The site on this bacterial HicB family antitoxin, part of a type II toxin-antitoxin system, posed a problem of mixed chemistry. Acidic side chains lay among aromatic and aliphatic ones across helix, strand and loop, so a binder had to cover nonpolar surface while accommodating the charged and polar groups beside it.

Target sequence: MMNYKGYIGKVEFDDEQHIFVGEVINTRTVITFQGSSVKELEEEFKNSVEDYLEWCKEDGVEYEKPYSGKFNVRINPQLHQRAAVGAKMLGMSLNSFLIKSLEDELNLMHI

Starting minibinder, 65 residues: SDERRLLEKMADRIIAVFRKNYDADDAREARERLEAVIERLLDGESPRSIHRAMLRAVKAFQFSR

The two are predicted to dock like this:
């Protein structure tokens, strides 16, 4: 996937119009772009993000920071050990186990 | 017309993304703003980028939600 200033662009091909279409996937704000070549698509992605940032500045509003998918947590050492044991019991990496656990909880909240 | 059809498809793609994060009432209002942009374009308005003109039209609406 494409990345510009932390905004992540997901691209697909529109077979009907024979163009590439894209969207930023790590913000609630809608930012889309399109192009008929790789070069044009990359330029349009950058321009759409820059225009969004400029519009926020013009309007005096704070822009939405893109979610990186990376963050640090500090947890109790005993909880850390229990999570590592649990992941191993399921044949998963600790990272995958934490992702699954988070997804399961959010699904229960209907988020 | 072919021109209107292409503009409507561009709006459709924007609204499809919009609906991932906003409810149906909000998406309907965003669509109305895009239709207004389409009418201005068909009347001869010439922005540097049609696609970004559409994105600008729905941007302020998104911050109130």
């Amino acid at each position: 996937m494409m990345n510009y200033k932390g905004y992540i662009g997901k691209v697909e091909f529109d077979d009907e119009q024979h163009i590439f279409v894209g969207e930023v996937i790590n913000t609630r704000t809608v930012i889309t772009f399109q192009g008929s070549s790789v070069k044009e698509l990359e330029e349009e992605f950058k321009n759409s993000v820059e225009d969004y940032l400029e519009w926020c500045k013009e309007d005096g509003v704070e822009y939405e920071k893109p979610y990186s998918g990376k963050f640090n947590v500090r947890i109790n050492p005993q909880l850390h050990q229990r999570a590592a044991v649990g992941a191993k019991m399921l044949g998963m990496s600790l990272n995958s186990f934490l992702i699954k656990s988070l997804e399961d909880e959010l699904n229960l909240m209907h988020i | 017309s072919d021109e209107r059809r292409l503009l409507e498809k561009m709006a459709d793609r924007i609204i499809a993304v919009f609906r991932k994060n906003y409810d149906a009432d909000d998406a309907r209002e965003a669509r109305e703003r895009l239709e207004a942009v389409i009418e201005r374009l068909l009347d001869g308005e010439s922005p540097r980028s049609i696609h970004r003109a559409m994105l600008r039209a729905v941007k302020a609406f998104q911050f109130s939600r």

All structures and binding outcomes described here were computed rather than measured.

In the starting model, binder helix 1 lay against the target's strands and loops between D14 and Q34. Helix 3 reached part of the same region and also faced the helical surface around target W55. Each mutant was made from the best design so far, the incumbent, and compared with it. Residues below belong to the binder unless marked as the target's.

## Mutant 1: F63H

In the F63H mutant, the binder's predicted hold on the target was stronger. Near the end of helix 3, phenylalanine had rested against target Y52, C56 and V61, whereas histidine lay against target W55 and V61. R56 also replaced R52 as the salt-bridge partner of target D51. A ring with polar atoms may have suited this partly polar patch better than a hydrocarbon ring. F63H was carried forward.

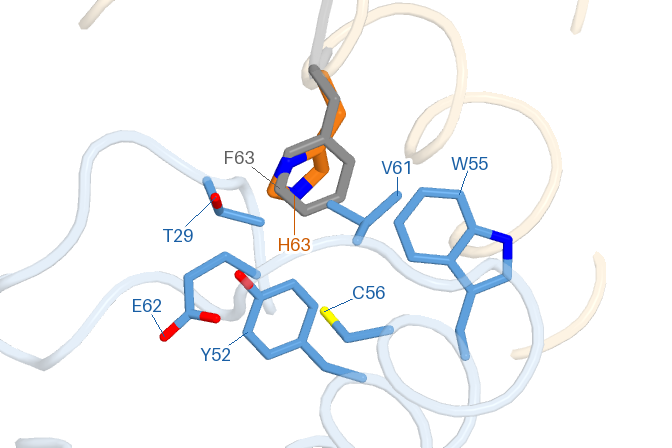
F63H beside target Y52, W55, C56 and V61, with the old side chain gray, the new one orange and target residues blue. Here and below, any dashes link polar atoms that lie close in one sampled model; the text counts only contacts that most of the models share.

## Mutant 2: K9R

For K9R, modelled binding was weaker than the incumbent's. This helix 1 lysine had paired with target E16 and touched target Q17; arginine kept only the latter contact. The charge was conserved, so the loss may reflect poorer placement of the broader guanidinium group. K9 stayed.

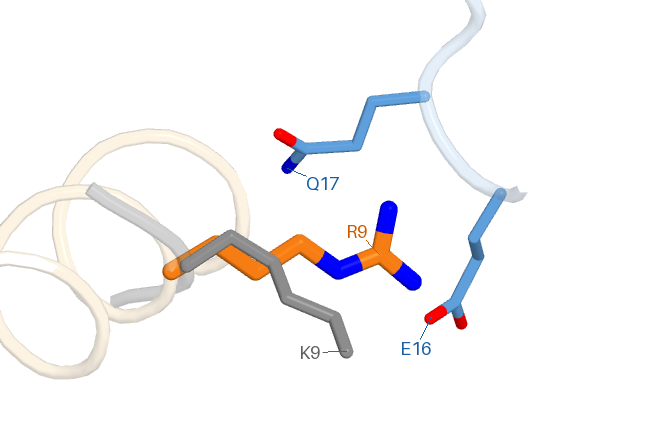
K9R with target E16 and Q17.

## Mutant 3: R56M

R56M brought a large predicted loss of affinity. From helix 3, arginine had lain against target W55 and formed salt bridges with target D51 and E58. Methionine still met the tryptophan but could not pair with the acids, suggesting that nonpolar contact alone was insufficient here. R56 was retained.

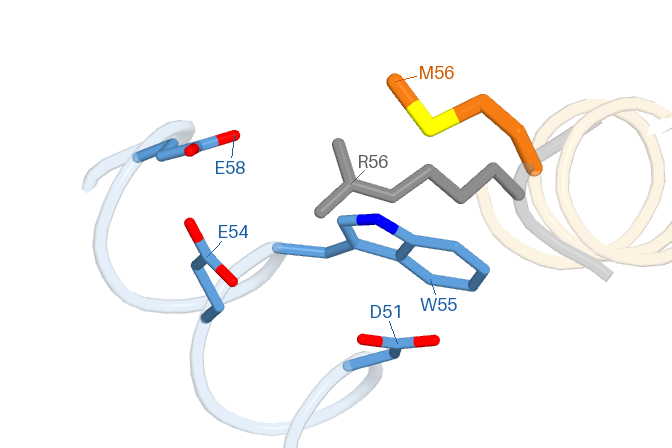
R56M with target D51, W55 and E58.

## Mutant 4: A60F

With A60F, the computed hold on the target was far weaker. The helix 3 alanine had sat against target W55, but phenylalanine reached target D59 and V61 instead. H51 and Q62 lost hydrogen bonds to the target backbone, and R56 lost its bridge to target D51. The bulky ring probably disturbed the seating of the helix, and it was not kept.

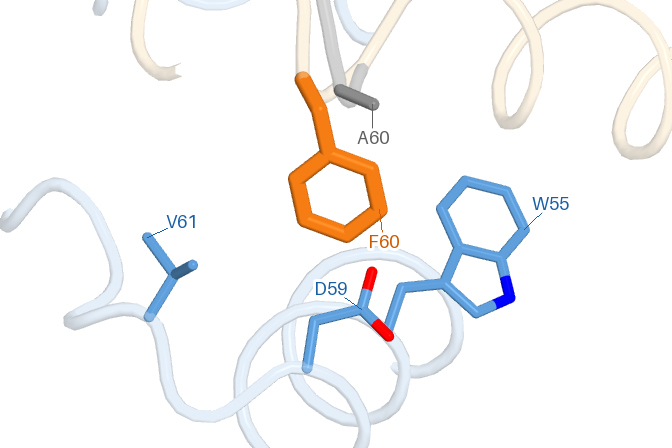
A60F near target W55, D59 and V61.

## Mutant 5: R52L

Predicted binding of the R52L mutant was on par with the incumbent's. This helix 3 position gave up a salt bridge to target E44 and contact with target N47, while leucine lay against target S48 and D51. That bridge was apparently dispensable or offset by the new packing. The incumbent stood.

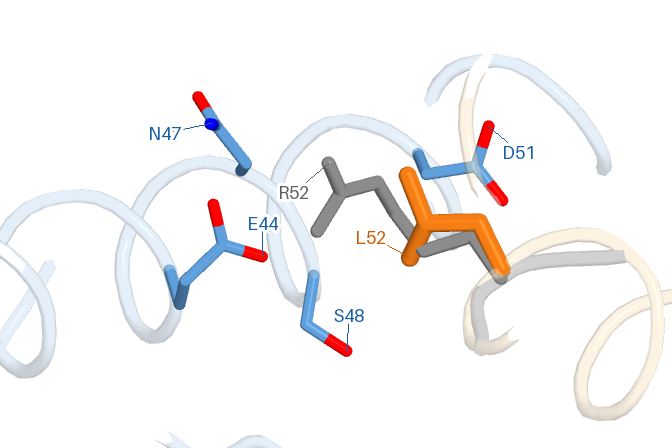
R52L among target E44, N47, S48 and D51.

## Mutant 6: H63Y

For H63Y, the prediction was essentially no change in affinity. Tyrosine preserved the contacts with target W55 and V61 and added hydrogen bonds to target T29 and Y52. On helix 1, however, R13 lost its polar links to target D14, Q17 and Q34. Gains and losses may have cancelled, and H63 stayed.

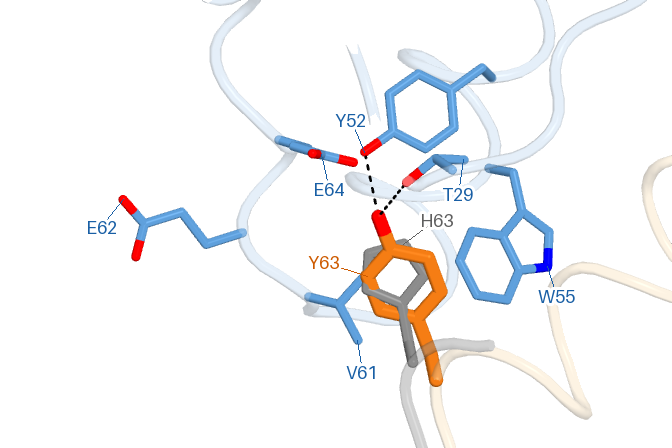
H63Y with target T29, Y52, W55 and V61.

## Mutant 7: H63A

In the H63A mutant, the modelled hold was weaker. Alanine still touched target W55 but no longer reached target V61, and neighbouring Q62 lost contact with target T29. Together with the other substitutions here, this suggested a preference for a ring bearing a polar group. Histidine was retained.

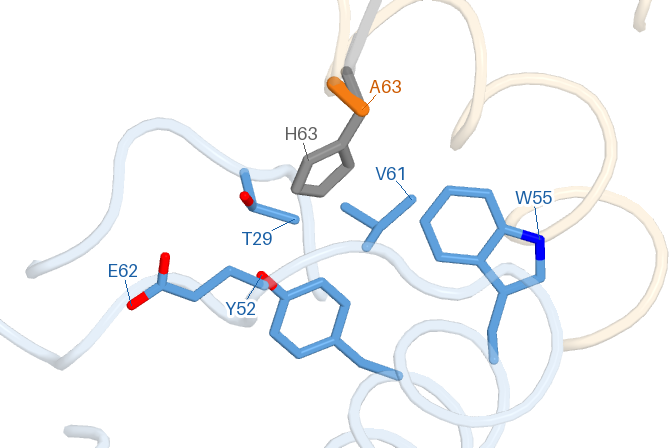
H63A near target T29, W55 and V61.

## Mutant 8: R52Y

R52Y gave weaker predicted binding than the incumbent. Tyrosine exchanged the bridge to target E44 for a hydrogen bond to the backbone of target S48, while R13 and N21 lost hydrogen bonds to the target. Since leucine had shed the same bridge harmlessly, accommodating the rigid ring was the likelier cost. R52 remained.

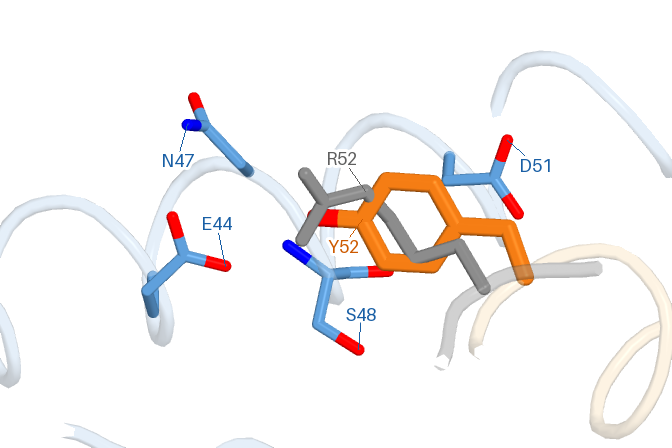
R52Y among target E44, N47, S48 and D51.

## Mutant 9: Q62Y

The predicted outcome of Q62Y was a loss of affinity. Late in helix 3, both side chains touched target T29 and V30 and hydrogen-bonded to the latter's backbone, so the local contacts did not explain it. Elsewhere, R56 parted from target D51 and A60 from target W55, although K59 gained a bridge to target D59. Q62 was kept.

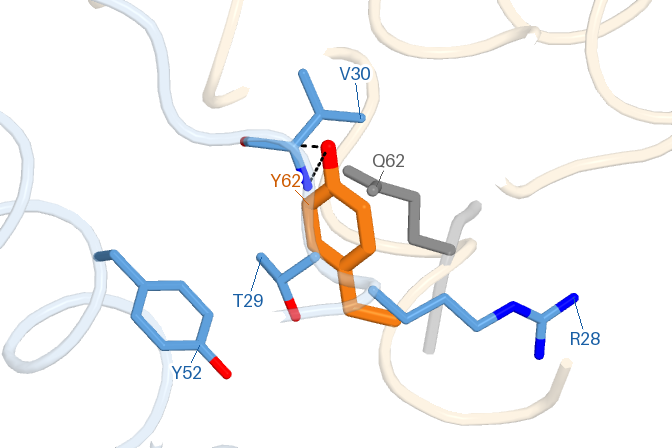
Q62Y beside target R28, T29 and V30.

## Mutant 10: M10E

With M10E, the binder's expected hold was weaker. Methionine and glutamate alike only grazed target Q34 from helix 1, and the contacts that shifted were on helix 3. Added negative charge near an acidic target, or poorer packing within the binder, could have been responsible, but the contacts established neither. M10 stayed.

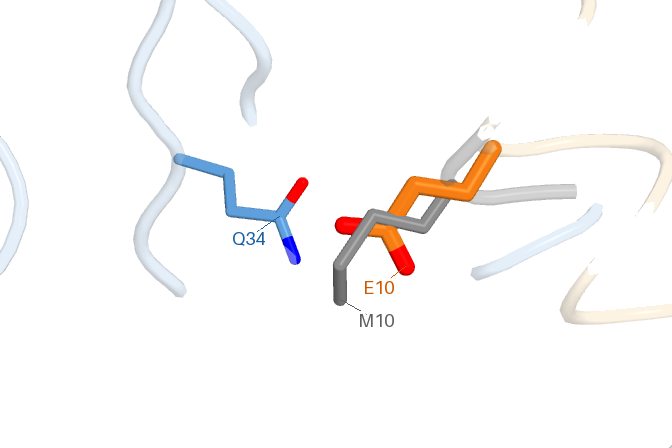
M10E beside target Q34.

## Mutant 11: L55I

Computed binding of the L55I mutant was far weaker than the incumbent's. Leucine had only brushed target V30, T32 and S48, and isoleucine stayed near the first two. R56 lost its bridge to target D51, and A60 its contact with target W55. These shifts hardly explained so large an effect, though beta branching may have sat poorly in helix 3. Leucine was retained.

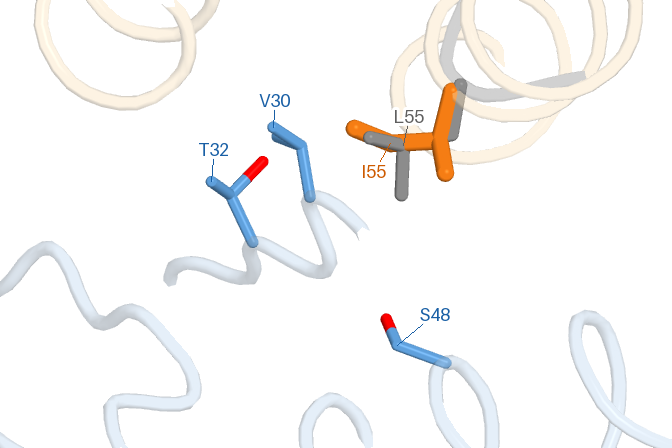
L55I with target V30, T32 and S48.

## Mutant 12: F18L

F18L brought a predicted gain of affinity. Both side chains met target V30 from helix 1, and the differences lay elsewhere. R48 gained a salt bridge to target E44, R52 one to target D51, and H51 a hydrogen bond to target Q34, while N21 and H51 lost bonds to the target backbone. The smaller residue may have let the helices settle more favorably. F18L joined F63H in the incumbent.

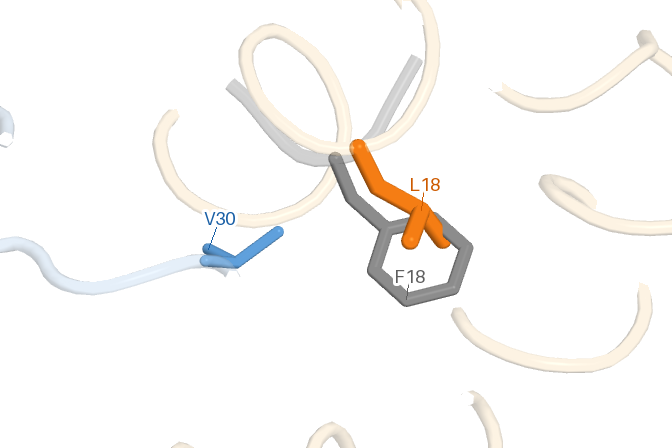
F18L beside target V30.

## Mutant 13: K9R with L18

When K9R was made in the new incumbent, the predicted hold was about unchanged. Lysine now formed salt bridges with target D14 and E16, and arginine preserved both. Its earlier penalty had coincided with a lost bridge, so the pairing probably mattered more than which base supplied it. K9 stayed.

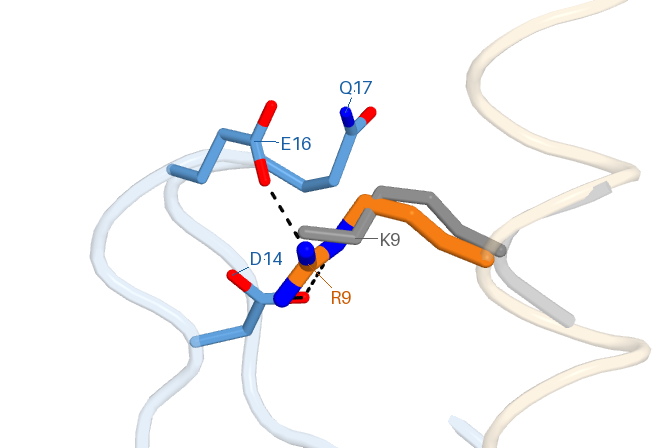
K9R with target D14, E16 and Q17.

## Mutant 14: N21Q

For N21Q, modelled binding was comparable to the incumbent's. At the end of helix 1, glutamine maintained contact with target R28 and added a hydrogen bond to its backbone. That bond brought no net benefit, perhaps because H63 lost contact with target V61. The substitution was not adopted.

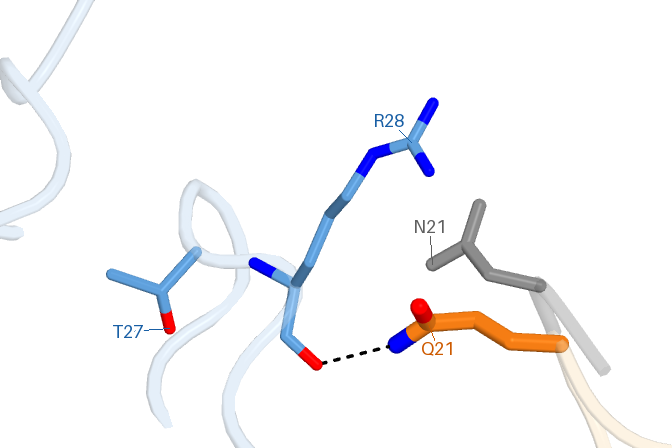
N21Q near target T27 and R28.

## Mutant 15: N21F

N21F produced no appreciable change in predicted affinity. Phenylalanine leaned on target R28 as asparagine had, and other contacts held steady. The position seemed tolerant of amide and ring alike, and N21 remained.

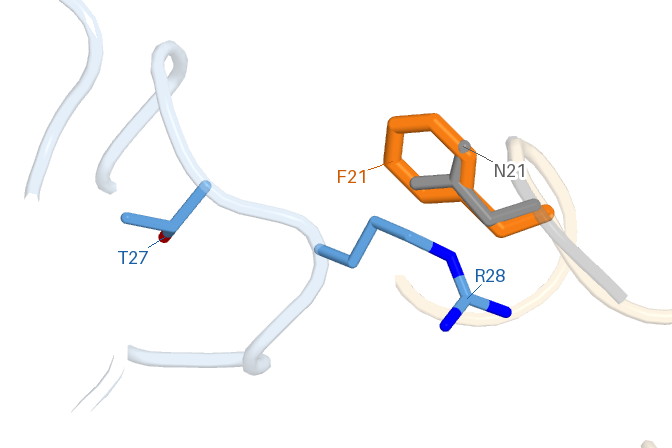
N21F near target T27 and R28.

## Mutant 16: L6N

In the L6N mutant, the computed hold was much the same. Early in helix 1, leucine had scarcely reached target Q17, whereas asparagine hydrogen-bonded to it. H51 meanwhile lost its bond to target Q34 and gained contact with target F33. A peripheral hydrogen bond competes with water and may have been worth little. L6 stayed.

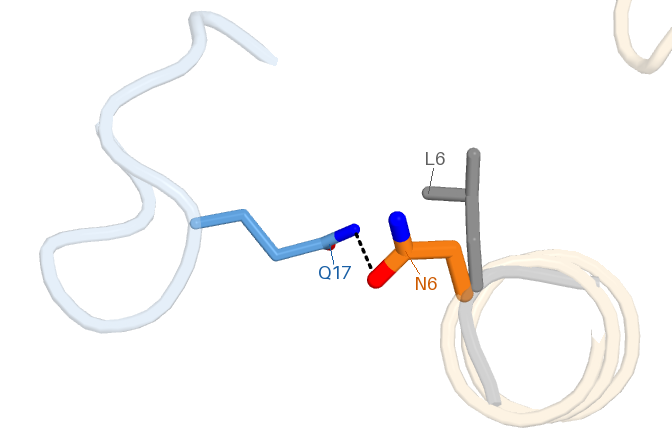
L6N beside target Q17.

## Mutant 17: K59F

Predicted binding of the K59F mutant was stronger than the incumbent's. The helix 3 lysine had stretched along target Y52, W55 and C56 and paired with target D59. Phenylalanine gave up the salt bridge but touched all those residues, plus target T29 and V61, and H63 gained a hydrogen bond to target T29. The ring probably filled this largely nonpolar patch better than a charged chain. K59F was carried forward.

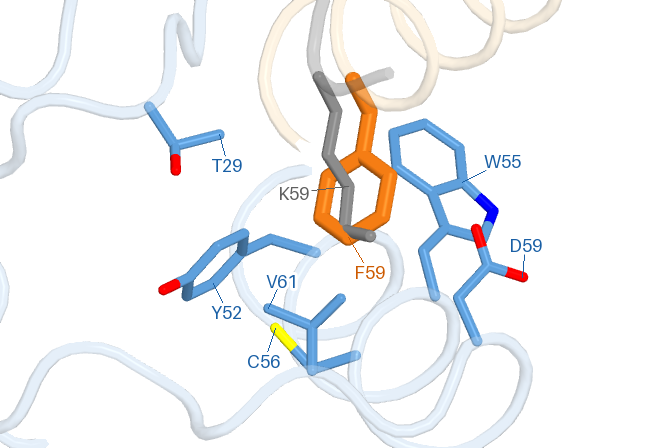
K59F among target T29, Y52, W55, C56, D59 and V61.

## Mutant 18: L6H

For L6H, the prediction was essentially unchanged affinity. Histidine formed hydrogen bonds with target Q17 and Q34, which leucine had only skirted. As with asparagine, polar contacts at this edge seemed to add little, and the incumbent stood.

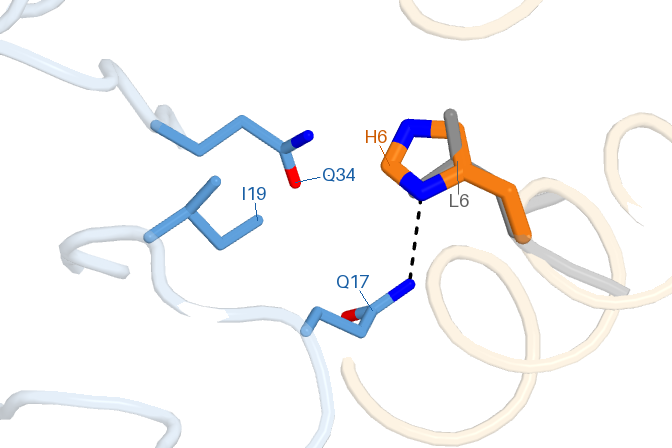
L6H with target Q17, I19 and Q34.

## Mutant 19: L6Y

With L6Y, the modelled hold was about unchanged. Tyrosine went beyond leucine's glancing contacts to rest against target Q17 and I19, and H51 gained contact with target Q34. Extra packing here appeared no more useful than extra hydrogen bonding, so L6 was kept.

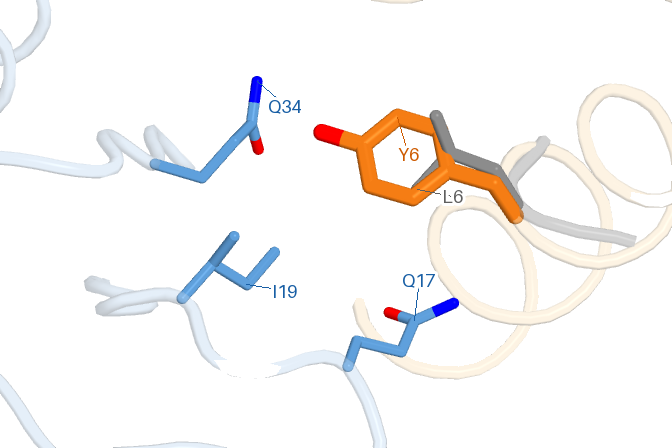
L6Y with target Q17, I19 and Q34.

## The resulting design

The best design overall carried F18L, K59F and F63H, and its predicted binding ranked far above that of the start, with a confidently modelled interface.

Final sequence: SDERRLLEKMADRIIAVLRKNYDADDAREARERLEAVIERLLDGESPRSIHRAMLRAVFAFQHSR

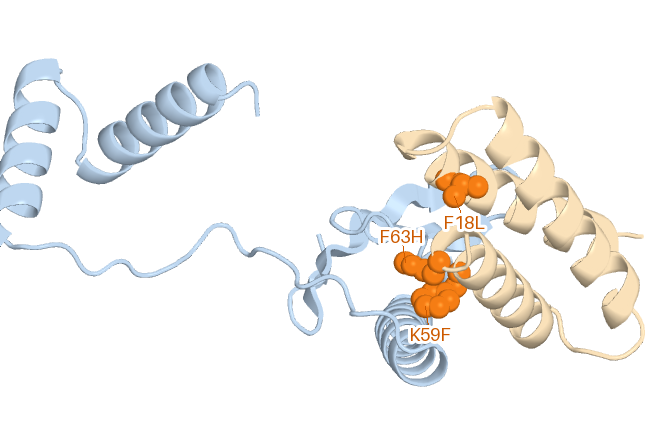
The whole final complex, with the target pale blue, the binder pale orange and the side chains changed by F18L, K59F and F63H as orange spheres.

The predictions favored a helix 3 that covered the target's aromatic patch and offered positive charge to the acids around it. Position 59 did better with phenylalanine than lysine against target Y52, W55, C56 and V61, and position 63 with a polar ring, either histidine or tyrosine. Arginine was favored at 56, where it finally lay on target W55 and paired with target E58 and D59. Alanine at 60, leucine at 55 and glutamine at 62 each outranked the one alternative tried. R48 and H51 also engaged the target but were never varied.

On helix 1, the predictions favored leucine over phenylalanine at 18, against target V30, and a basic residue at 9 able to reach target E16. R13 and K20 paired with target D14 and E23 respectively, though their importance went untested. Positions 6 and 21 accepted varied side chains without benefit, and position 52 tolerated leucine.

The changes most to avoid, by predicted cost, were methionine in place of the charge at 56, a bulky ring at 60 and beta-branched isoleucine at 55. Smaller but clear penalties came with tyrosine at 52 or 62, alanine at 63 and glutamate at 10.